# Mutating an antibody against a lamin tail domain-containing protein

The surface this antibody Fv covers is mostly loops: a stretch rich in proline and glycine, alongside a charged segment near the end of the chain. It belongs to a lamin tail domain-containing protein from Mycolicibacterium. All structures and outcomes here are computed predictions, untested by experiment.

Target sequence: MGAAYLERALINPVGPDPGHEAVVIGNRATTAVSLHGWRLVDRNGRESKLDAELAAGASAVIVLDGSGVQLGNSGGNLLLVDDRGTQVDSVTYSRIDADVVDRYVRFQR

Starting antibody: VH: EVKLVESGGGLVAPGGSLKLSCAASGFTLSKYSMSWVRQTPEKRLEWVAYISKKRGRKYYPDTVKGRFTISRDNAKNTLYLQMSSLKSEDTAIYYCIRFRVGSDYWGQGTTLTVSS VL: DVLMTQTPLSLPVSLGDQASISCRSSQTDEDGILLQRFEWYLQKPGQSPKLLIYRASNRASGVPDRFSGSGSGTDFTLKISRVEAEDLGVYYCFQFLNAQFTFGGGTKLEIK

Numbering runs sequentially along each chain, and antibody residues are labelled VH or VL. Each variant is built on and compared with the reference, the best design so far.

## VH Y32E + R57L + Y59K

Q: VH Tyr32 grazes target Asp17, VH Arg57 hydrogen-bonds to target Asn12, and VH Tyr59 rests on target Val14 and Val101. Is this variant predicted to bind worse than the reference?

A: Yes, worse, and it has no reliable pose. Leucine cannot make that hydrogen bond and lysine is a poor cover for valines, so either could contribute.

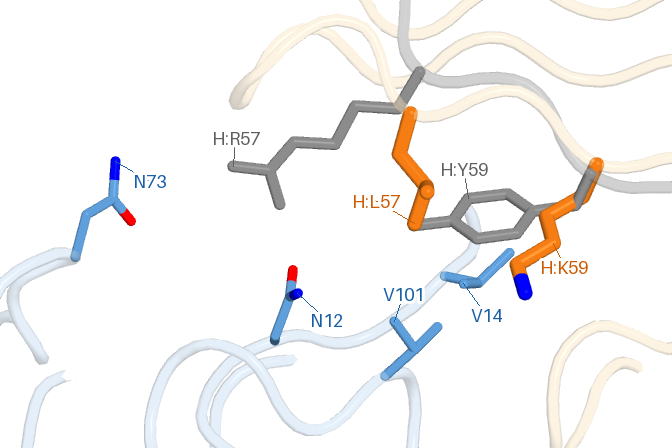
VH Y59K + R57L near target Asn12, Val14 and Val101, with old side chains gray, new ones orange and target residues blue. Throughout, dashed lines are the polar contacts of just the one model drawn; a bond that most other predictions lack is treated as absent in the text.

## VH Y50T + VL N98H

Q: VH Tyr50 lies against target Val14 and Gly15, hydrogen-bonding to the Gly15 backbone. VL Asn98 has a backbone hydrogen bond to target Asp102 and touches Arg103. How does predicted binding look?

A: Poor; it deteriorates, and the pose is uncertain. Threonine may be too short to replace tyrosine, though the histidine could also matter.

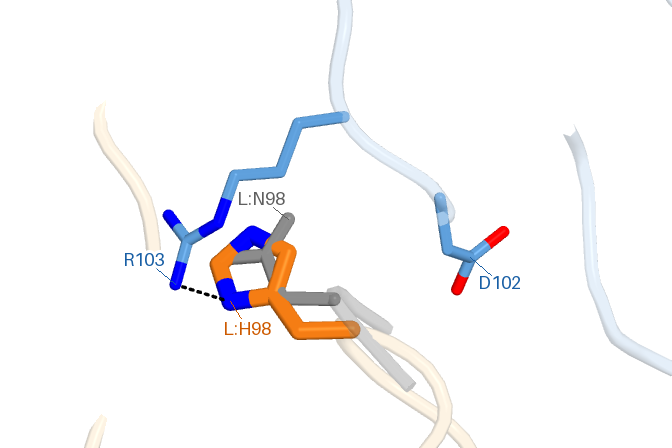
VL N98H beside target Asp102 and Arg103.

## VH K31D + Y50N + V101N

Q: VH Lys31 brushes target Asp17, VH Tyr50 covers target Val14 and Gly15, and VH Val101 sits on target Pro16 while pairing backbones with Asp17. Does predicted binding improve?

A: No, it declines, with no dependable placement. The asparagines plausibly give up nonpolar packing, and the new aspartate may repel target Asp17.

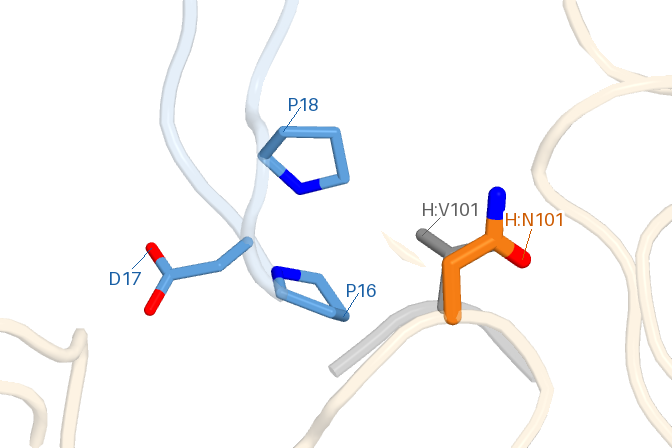
VH V101N laid onto the earlier pose, near target Pro16, Asp17 and Pro18.

## VH R57Q + VL D31T + VL F96W

Q: VH Arg57 hydrogen-bonds to target Asn12, VL Asp31 pairs with target Arg8 and touches Tyr104, and VL Phe96 meets target Pro16. Which way does modelled binding move?

A: Nowhere; it stays about flat. Glutamine keeps the hydrogen bond and tryptophan keeps the proline contact, while threonine loses the salt bridge. That bridge may be dispensable, or its loss offset.

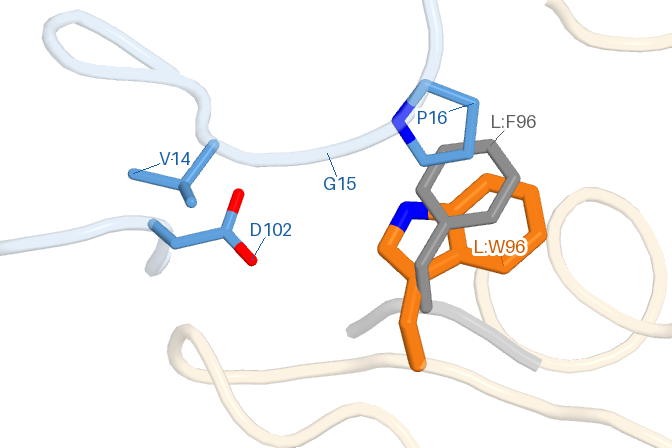
VL F96W near target Val14, Gly15, Pro16 and Asp102.

## VH R55Y + VH R100Q + VL N98R

Q: VH Arg55 has no lasting contact, VH Arg100 leans on target Asp17, and VL Asn98 meets target Asp102 and Arg103. Is predicted affinity better?

A: Yes, far better, and this becomes the reference. VH Tyr55 gains packing on target Asn73, while VH Gln100 only skims the target. VL Arg98 keeps the backbone bond and packs on both target Asp102 and Arg103, despite the latter's like charge. The added packing may explain the gain.

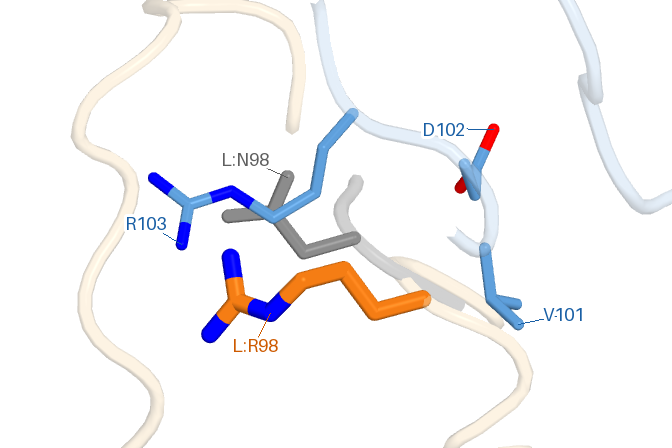
VL N98R beside target Val101, Asp102 and Arg103.

## VL R98N

Q: VL Arg98, in CDR-L3, lies against target Asp102 and Arg103. Does restoring asparagine weaken or strengthen predicted binding?

A: It weakens it greatly. The backbone bond survives, but the packing on both residues disappears. This single mutation shows that the position matters in the model, probably through side-chain contact.

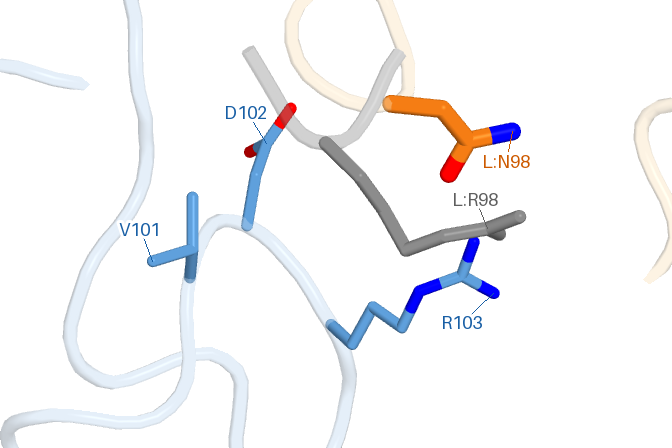
VL R98N beside target Val101, Asp102 and Arg103.

## VH Y59E + VL F101V

Q: VH Tyr59 and VL Phe101 both press on target Val14, and the tyrosine also reaches target Val101. Is this variant predicted to bind worse?

A: Yes, far worse, without a trustworthy pose. Trading these rings for a charge and a smaller side chain probably leaves target Val14 poorly covered.

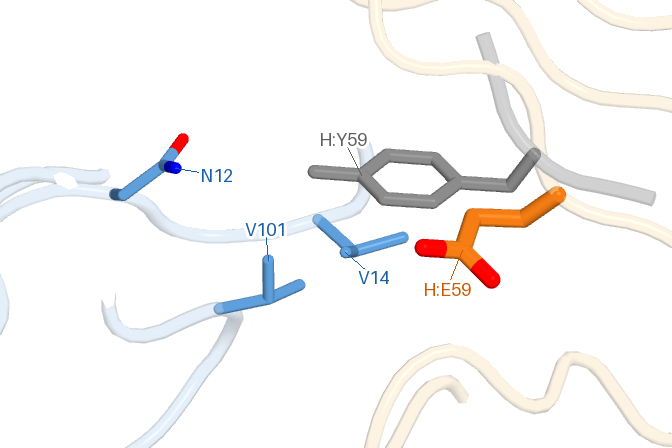
VH Y59E near target Asn12, Val14 and Val101.

## VL L97I

Q: VL Leu97 makes only glancing contact with target Asp102. How does isoleucine look for predicted binding?

A: Very poor; it drops sharply. The local contact is unchanged and does not explain this. Elsewhere, VH Arg57 loses contacts with target Asn12 and Ala98, so branching nearer the backbone may shift CDR-L3 and the whole fit.

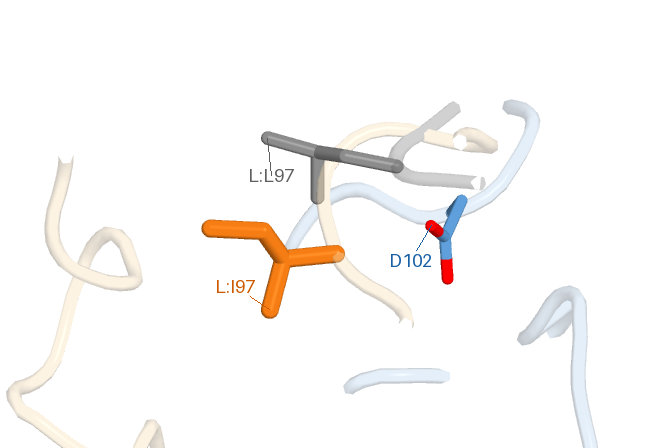
VL L97I beside target Asp102.

## VH K53S + VL R98T

Q: VH Lys53 grazes target Asp17, and VL Arg98 packs on target Asp102 and Arg103. Does predicted binding improve?

A: Yes, and both mutations carry forward. VH Ser53 makes no steady contact here. VL Thr98 keeps arginine's backbone bond and packing without its charge, and target Arg103 gains a salt bridge to VL Asp31. Relieved repulsion is a plausible reason, though neither mutation is tested alone.

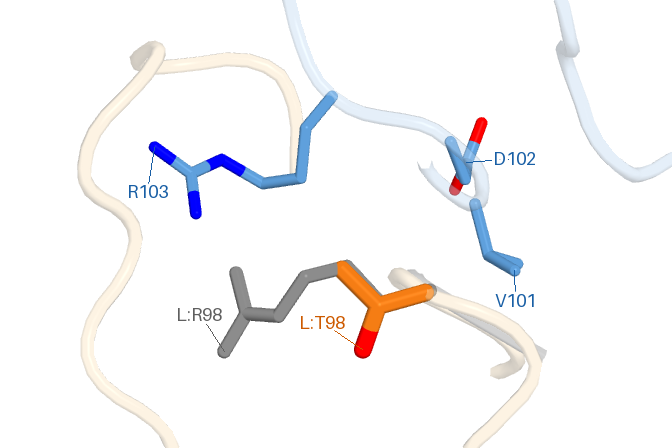
VL R98T beside target Val101, Asp102 and Arg103.

## VH Y32R

Q: VH Tyr32, in CDR-H1, has no steady contact in the reference. Which way does arginine move modelled binding?

A: Upward, making this the new reference. Arginine only brushes target Asp17, but neighbouring VH Ser33 regains its hydrogen bonds to that residue. A positive charge near the aspartate may help seat the loop.

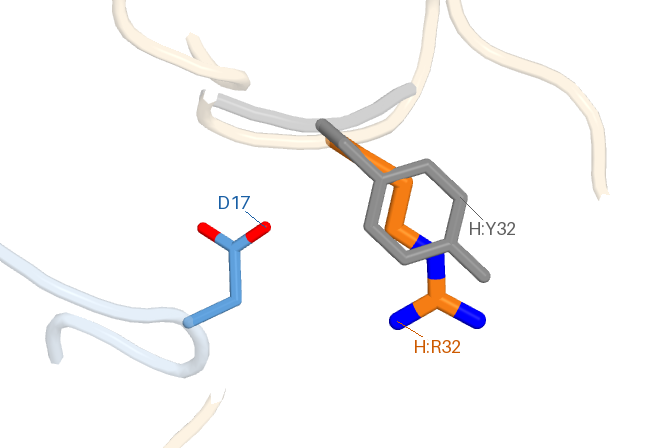
VH Y32R near target Asp17.

## VH R57A + VH V101Y + VL D31W

Q: VH Arg57 engages target Asn12 and Asp99, VH Val101 lies along target Pro16 to Pro18, and VL Asp31 bonds to target Arg103 and Tyr104. Is predicted affinity better?

A: No, far poorer, and the model cannot place the antibody reliably. Alanine and tryptophan cannot form the salt bridges, and tyrosine may crowd the prolines.

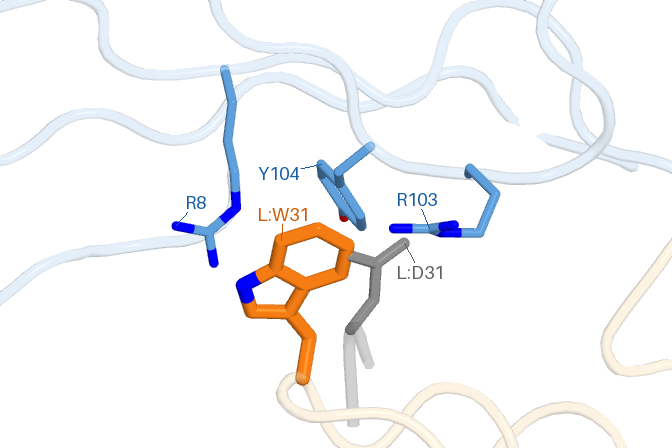
VL D31W laid onto the earlier pose, near target Arg8, Arg103 and Tyr104.

## VH Y59F + VL F96Y + VL F101S

Q: VH Tyr59 now hydrogen-bonds to target Asn12 besides covering the valines. VL Phe96 rests on target Gly15 and Pro16, and VL Phe101 on target Val14. Does this variant weaken or strengthen predicted binding?

A: It weakens it severely, leaving the pose in doubt. Phenylalanine lacks the bonding hydroxyl, while tyrosine and serine bring polarity to a nonpolar patch. Any of these could contribute.

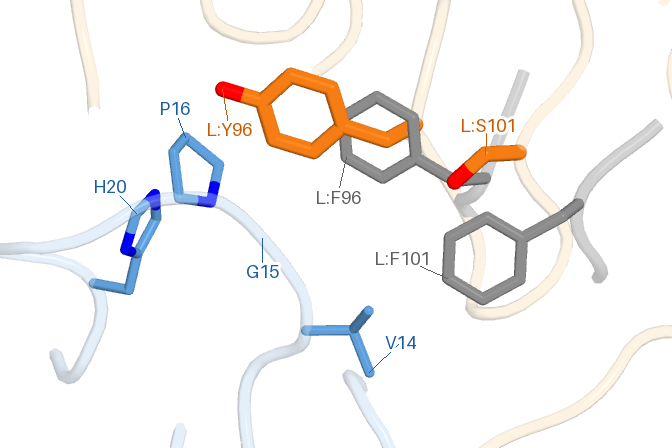
VL F96Y + F101S near target Val14, Gly15, Pro16 and His20.

## VH Q100S + VL A99P

Q: VH Gln100 skims target Pro16 and Asp17, while VL Ala99 touches target Val14. Is this variant predicted to bind worse?

A: Yes, much worse. Serine keeps a similarly faint contact, but proline loses the target, and VL Thr98 slips off target Arg103. Proline's constrained backbone may reshape CDR-L3.

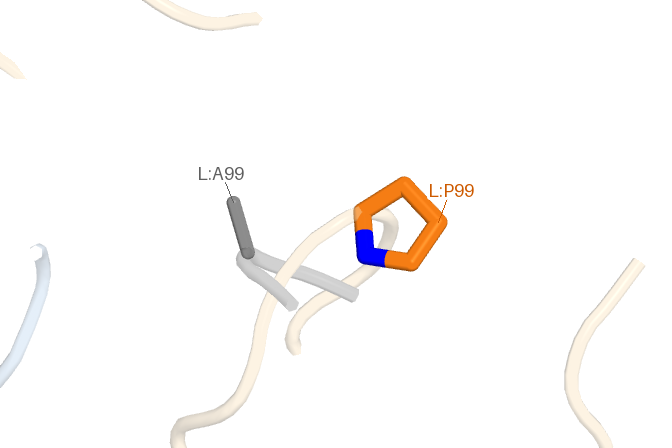
VL A99P with the old binder laid onto the new pose, and no target residue close enough to draw.

## VH Y59W + VL T98H

Q: VH Tyr59 contacts target Asn12, Val14 and Val101, and VL Thr98 meets target Asp102 and Arg103. How does predicted binding look?

A: Poor; it falls steeply. Histidine adds hydrogen bonds to target Asp102 and Arg103, but VL Glu30 loses its salt bridge to Arg103. Tryptophan covers the valines without bonding to target Asn12. The losses seem to outweigh the new bonds.

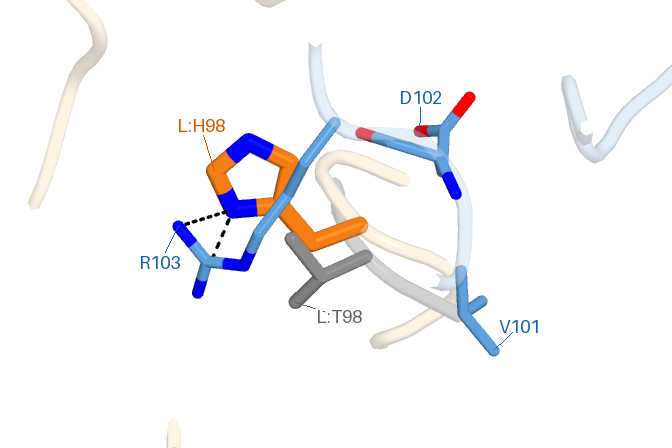
VL T98H beside target Val101, Asp102 and Arg103.

## VH Y55W + VL E30I + VL R37F

Q: VH Tyr55 packs on target Asn73, while VL Glu30 and VL Arg37 form salt bridges with target Arg103 and Asp102, respectively. Does predicted binding improve?

A: No, it declines heavily, and no convincing pose emerges. Nonpolar replacements probably strand those target charges; the tryptophan's effect cannot be separated.

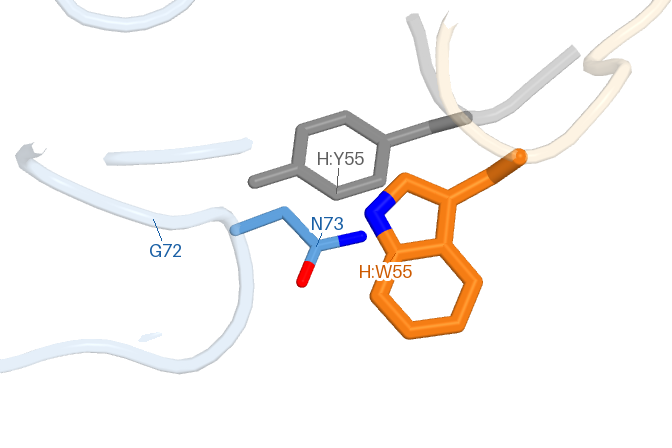
VH Y55W laid onto the earlier pose, near target Gly72 and Asn73.

## VH S33D + Y55G + Q100K

Q: VH Ser33 hydrogen-bonds to target Asp17, VH Tyr55 rests on target Asn73, and VH Gln100 brushes target Pro16 and Asp17. Which way does modelled binding move?

A: Downward. All the new residues make only faint contact, and VH Phe99 loses its backbone bond to target Asp17. Repulsion between aspartates and the missing tyrosine ring are likely contributors.

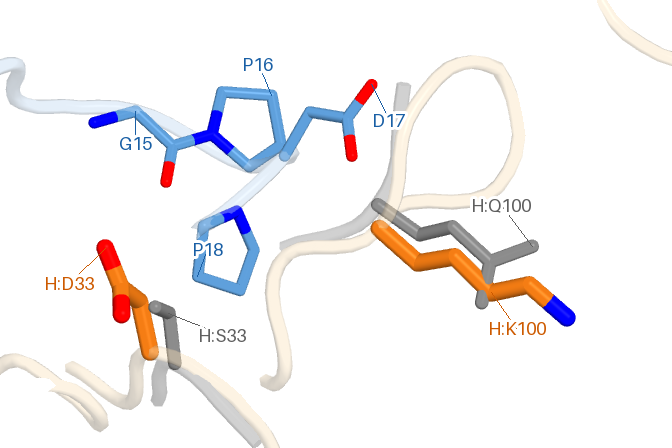
VH S33D + Q100K near target Gly15, Pro16, Asp17 and Pro18.

## What this target wants

The best design carries VH Y32R + K53S + R55Y + R100Q and VL N98T. It has a confidently modelled interface and is predicted to bind far better than the start.

Final antibody: VH: EVKLVESGGGLVAPGGSLKLSCAASGFTLSKRSMSWVRQTPEKRLEWVAYISSKYGRKYYPDTVKGRFTISRDNAKNTLYLQMSSLKSEDTAIYYCIRFQVGSDYWGQGTTLTVSS VL: DVLMTQTPLSLPVSLGDQASISCRSSQTDEDGILLQRFEWYLQKPGQSPKLLIYRASNRASGVPDRFSGSGSGTDFTLKISRVEAEDLGVYYCFQFLTAQFTFGGGTKLEIK

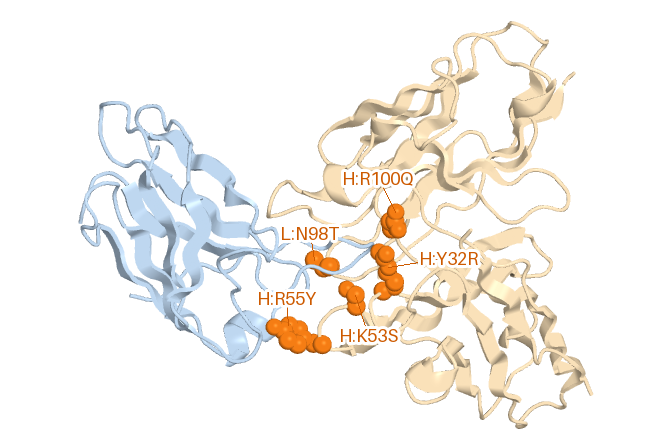
The final complex, with the target pale blue, the binder pale orange and mutated side chains as orange spheres.

The predictions favor aromatic cover over target Val14 to Pro16, from VH Tyr50, Tyr59 and Phe99 and VL Phe96 and Phe101, with compact VH Val101 alongside. Target Asp17 takes hydrogen bonds from VH Ser33, VH Ser53 and the CDR-H3 backbone, with VH Arg32 nearby. VH Tyr55 supplies a ring for target Asn73.

Around that centre, they favor complementary charges: VH Lys54 for target Glu21, VH Arg57 for target Asp99, VL Arg37 for target Asp102, and VL Glu30 and Asp31 for target Arg103. Small, neutral VL Thr98 fits beside these last pairs.

They disfavor shrinking the central rings, adding acids near target Asp17, making salt-bridge partners nonpolar, and putting isoleucine at VL 97 or proline at VL 99. Most of these warnings come from combined mutations, so individual effects remain uncertain.